# Minibinder design against Cancer/testis antigen 55-like

The target was Cancer/testis antigen 55-like, from Euarchontoglires.

Target sequence: MSSVQDGCALECSQGTERSAVVTDTEHRAGRRRDGSSTRMLTEVEPFSHPFDCNGLSGLRTRLLISCVTAVTSDAVYISNDTYFSMDIVSEGFVPYKGDWIQVEYSTQPGTSNIIAHSLKPTNCSHIDEVYISNMHGSQGVIDDAIFFTLDSLKLPPGYVPQLHDLVDVVIVESAQSCYTWRAVSMTPVQMSQ

Starting binder: QSIERQLRQLARAIIRYSPYFIRLAEEAEKNGLSEKTREKLEKLARILIKFMEEFIYLAEQLQ

All structures and effects on binding described here came from a prediction model, not from laboratory tests.

## The binder's two helices

The first variant, with L10->M, Y20->H and R23->H in helix 1, was less likely to bind than the starting design, by the model. Neither could be placed reliably on the target, so no contacts explained the difference.

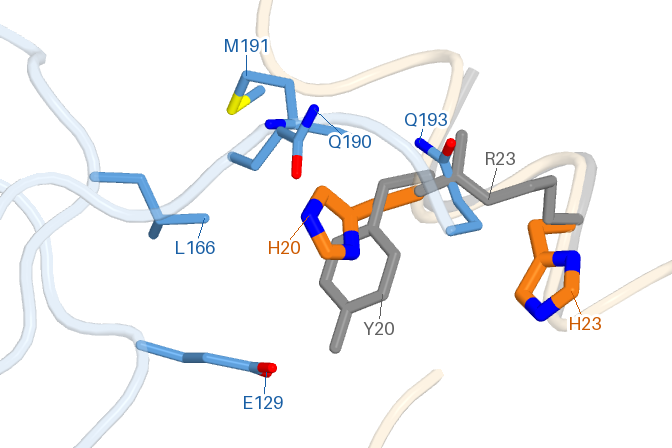
Y20->H and R23->H near target E129, L166 and Q190, with the old binder overlaid on the new pose (old side chains gray, new ones orange, target residues blue). Here and below, any dashes link polar atoms that lie close in one sampled model; the text follows the consensus of the predictions, so the two can differ.

R16->N in helix 1, with F51->W and E54->L in helix 2, also lowered the predicted chance of binding. The binder's position remained uncertain.

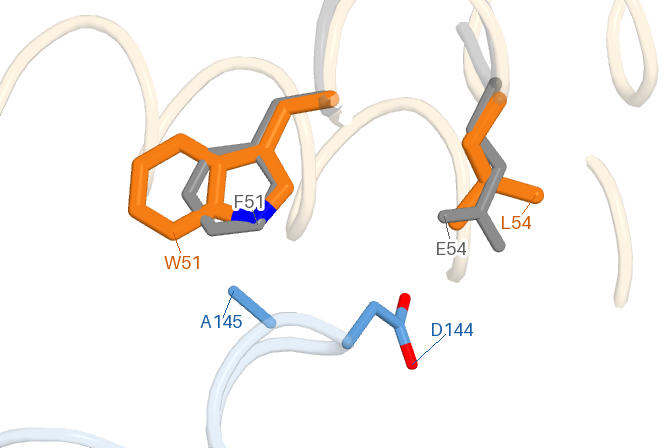
F51->W and E54->L near target D144 and A145, with the old binder overlaid on the new pose.

With K40->F, K43->I and L44->Y, the model rated binding less likely. Trading two lysines for hydrophobic residues and enlarging position 44 gave helix 2 no dependable place to dock. The starting design remained the running best.

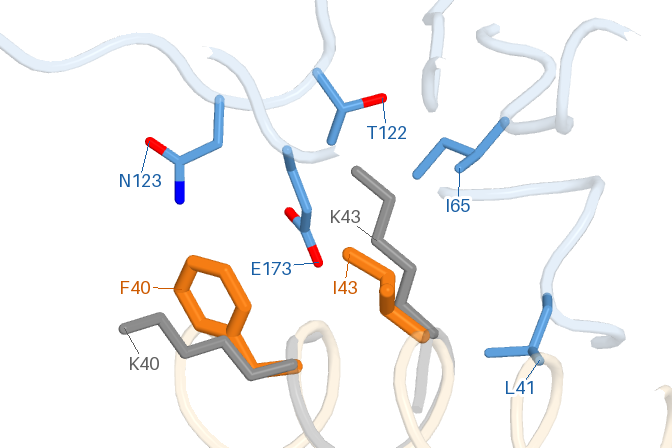
K43->I and K40->F near target L41, I65 and E173, with the old binder overlaid on the new pose.

## Around target L166 and H164

Y17->V, E26->D and L44->V made the binder far more likely to bind, by the model, and this variant became the running best. A well-defined pose appeared: V17 from helix 1 and V44 from helix 2 both rested against target L166, and V44 also met target E129. D26 had no lasting contact. The compact valines may have left room for that leucine between the helices, though no mutation was tested alone.

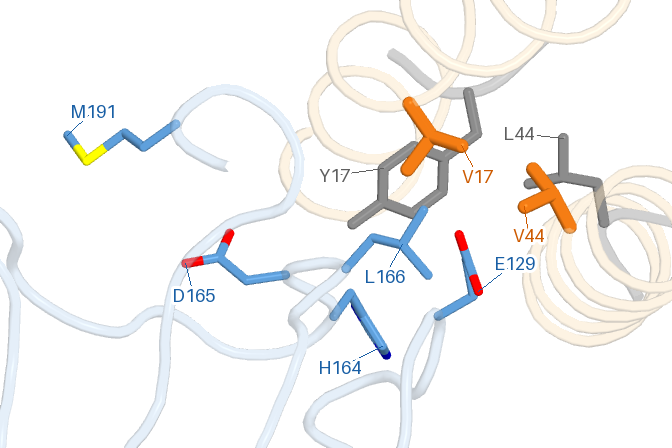
Y17->V and L44->V with target E129, H164 and L166.

Adding L10->M and A13->I made predicted binding far less likely. Binder L10 and A13 had both lain against target H164, and the variant lost its defined pose. A longer chain at 10 or a branched one at 13 plausibly crowded the histidine.

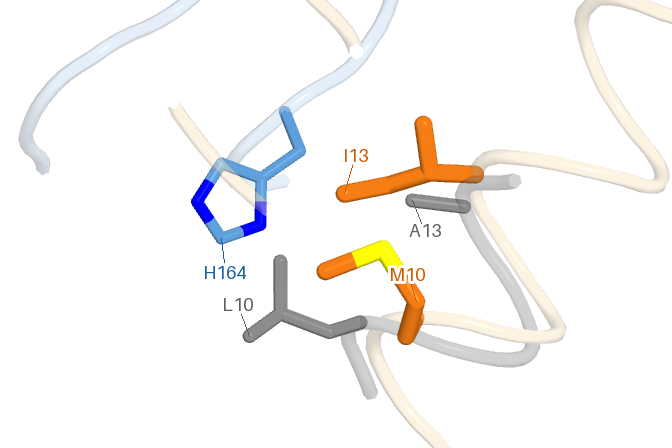
A13->I and L10->M beside target H164, with the variant overlaid on the earlier pose.

The model found Q9->E with R12->N more likely to bind, and both were carried forward. Binder Q9 had made no lasting contact, whereas E9 formed a hydrogen bond with target H164. A carboxylate is a good acceptor for a histidine NH, which could explain the gain. Position 12 had no stable contact before or after, but an indirect contribution remained possible.

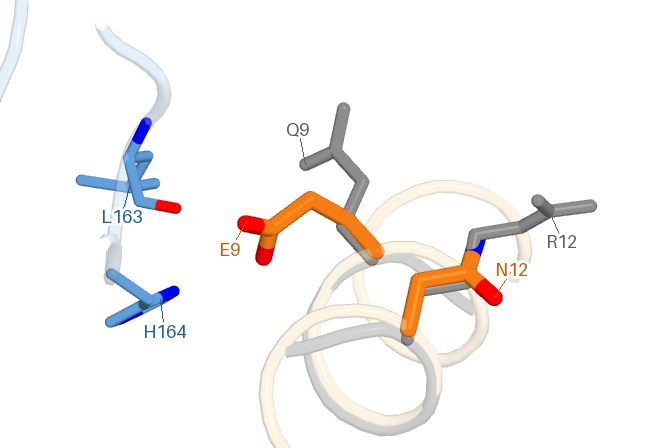
Q9->E and R12->N with target L163 and H164.

I22->A and E54->D left the modelled likelihood of binding about the same, so the running best stood. Neither residue at binder position 22 engaged the target. The shorter D54 lost the hydrogen bond from E54 to target H164, suggesting that this bond was dispensable.

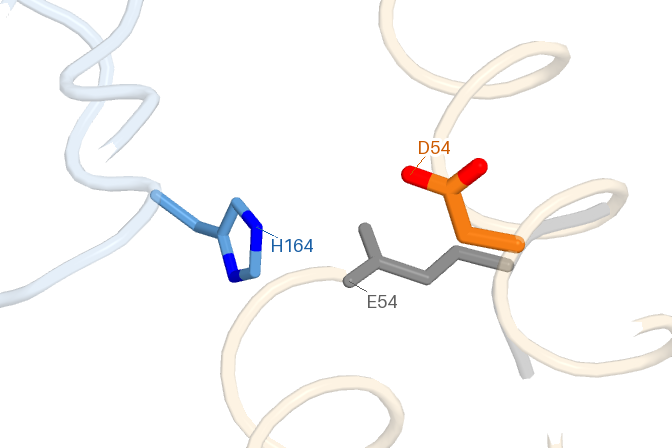
E54->D beside target H164.

Combining R5->E, E35->D and E54->D gave a variant that was more likely to bind, by the model, and it became the running best. The bond from position 54 to target H164 again disappeared, and none of the new residues held a contact. Elsewhere, binder E9 settled more closely against H164, while binder K50 left target Y131. These shifts did not clearly explain the gain.

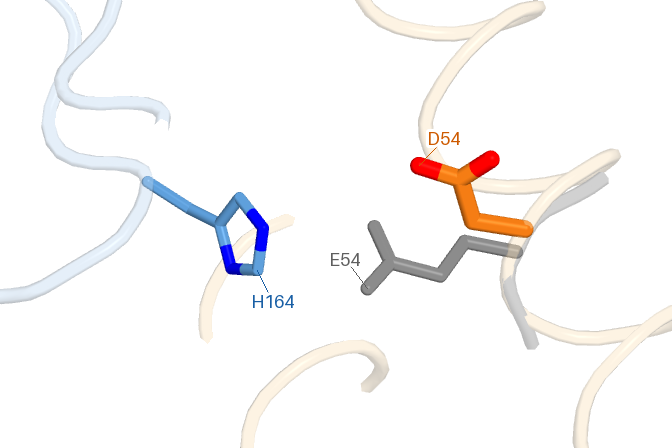
E54->D and the neighbouring target H164.

## Target Q162 to D165 and the flanking residues

For E9->L, R16->L and Y20->K, the predicted chance of binding fell sharply. Binder R16 had formed a salt bridge with target D165 and hydrogen bonds with Q162 and the L163 backbone, while its own backbone bonded to Q190. Binder Y20 had covered target E129, L166 and V189 and hydrogen-bonded to E129. Leucines could not replace the polar side-chain bonds of E9 and R16, and lysine lacked the broad ring of Y20. Together, these losses probably explained why the pose became uncertain.

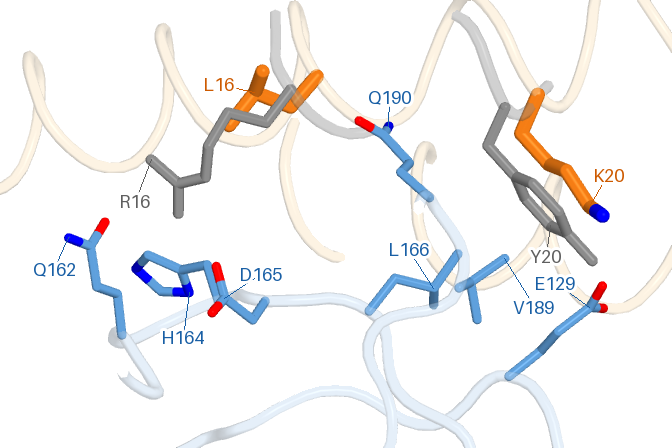
R16->L and Y20->K with target E129, Q162, D165, L166 and V189.

A variant carrying L10->Y, A13->Y and R16->M was much less likely to bind, according to the model, and could not be placed reliably. It put two large rings where leucine and alanine had fitted against target H164, and methionine offered no charge for D165. Crowding, the missing salt bridge or both may have been responsible.

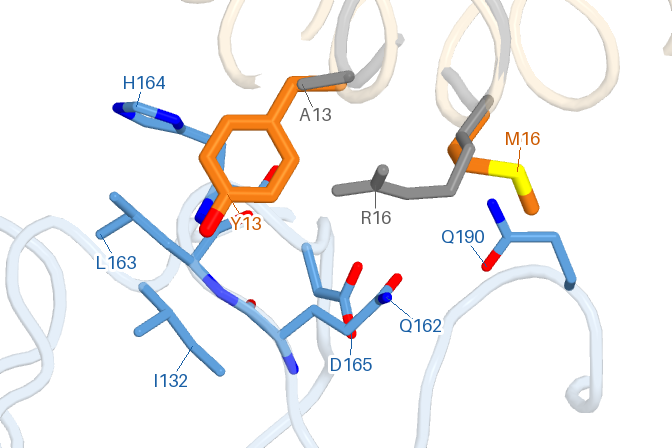
R16->M and A13->Y near target Q162, H164 and D165, with the variant overlaid on the earlier pose.

E9->D with L10->W also made binding far less likely in the model. Binder E9 had lain along target L163 and H164, with L10 also against the histidine, but now no clear pose emerged. Aspartate kept the charge yet may have been too short to reach H164, and tryptophan may have been too bulky.

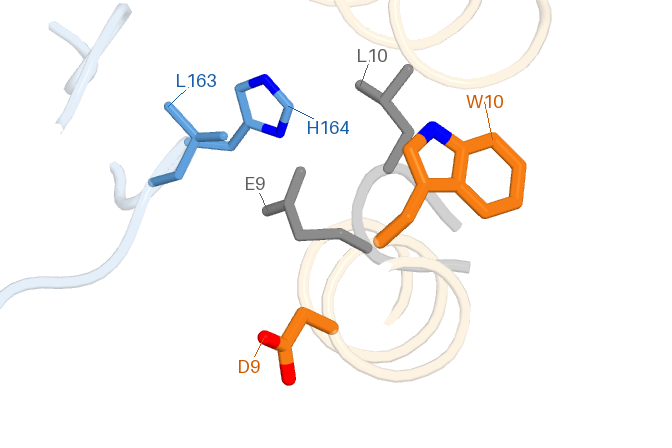
E9->D and L10->W with target L163 and H164.

The model judged E9->L, R16->N and K43->F far less likely to bind, with no settled pose. In helix 2, binder K43 had rested on target E129 and donated a hydrogen bond to the D128 backbone, which a phenyl ring cannot do. With the E9 carboxylate and R16 charge also gone, the variant presumably lacked polar anchors on both helices.

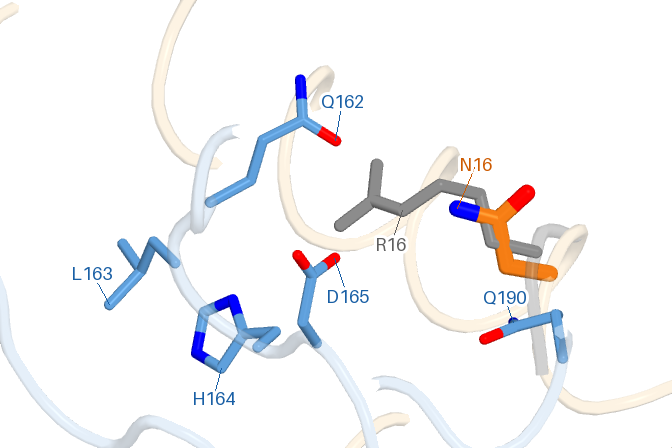
R16->N near target Q162, L163 and D165, with the variant overlaid on the earlier pose.

## From target Y131 to Q190

After L10->F and F51->W, binding was much less likely by the model's estimate. The pose nevertheless survived: F10 still met target H164, and W51 met Y131 and H164, as their predecessors had. Binder I47 gained contact with target L166 and binder K50 with Y131, but the salt bridge from binder K40 to target E129 broke. The larger rings may have shifted the helices, though the contacts only partly explained so large a drop.

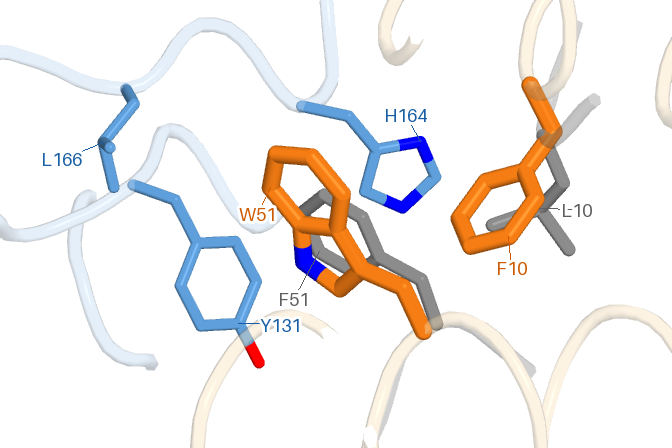
F51->W and L10->F with target Y131, H164 and L166.

E9->M, R16->V and R23->Q reduced the modelled chance of binding. M9 still lay against target L163 but no longer engaged H164. V16 gave up the arginine's polar network, and Q23 lost the hydrogen bonds from R23 to the backbone of target V189 and S192; both merely grazed Q190. Binder I47 picked up target V130, while binder V44 slipped off L166. Nonpolar contact apparently could not make up for the missing bonds.

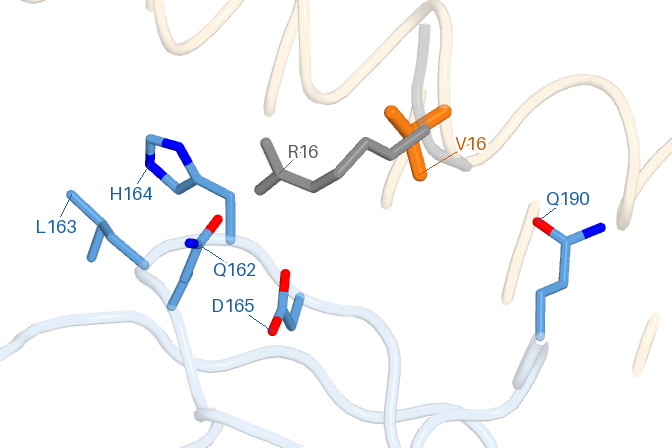
R16->V with target Q162, D165 and Q190.

With R16->N, Y20->V and F51->Y, the binder was far less likely to bind, by the model. N16, short and uncharged, only brushed target Q190 and S192. V20 touched target L166, V189 and Q190 but lost E129. Y51 kept the ring's contacts and added a hydrogen bond to the target H164 backbone, yet binder E9 detached from L163 and H164. Binder K50 returned to target Y131. The losses along helix 1 seemed to outweigh these gains.

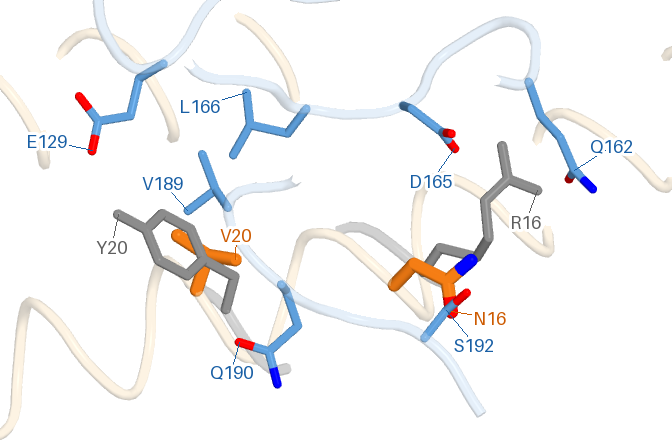
Y20->V and R16->N with target E129, Q162, D165, L166 and V189.

## What the target favored

The best design overall carried R5->E, Q9->E, R12->N, Y17->V, E26->D, E35->D, L44->V and E54->D. By the model, it was far more likely to bind than the starting design.

Final binder: QSIEEQLRELANAIIRVSPYFIRLADEAEKNGLSDKTREKLEKVARILIKFMEDFIYLAEQLQ

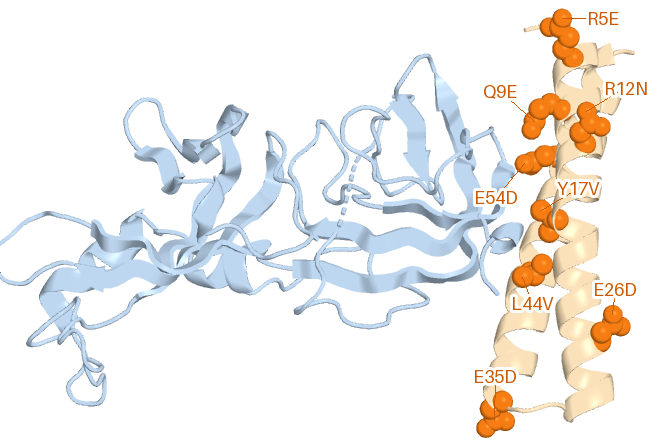
The final complex, with the target pale blue, the binder pale orange and side chains that differ from the start as orange spheres.

Mutations always came in groups, so preferences at single positions were inferred. The predictions favored compact hydrophobic residues at binder positions 17 and 44, against target L166. Around target H164 they favored glutamate at 9, leucine at 10, alanine at 13 and phenylalanine at 51, which joined binder I47 against target Y131.

They also favored long side chains able to make polar bonds: arginine at 16 for target Q162, L163 and D165, tyrosine at 20 for E129 and the nonpolar L166 and V189, arginine at 23 for the V189 and S192 backbone, and lysines at 40 and 43 for D128 and E129. A hydrogen bond from position 54 appeared unnecessary. The changes to avoid, on these predictions, were added bulk at 10, 13 or 51, and shortening or removing the polar side chains at 9, 16, 20, 23 and 43.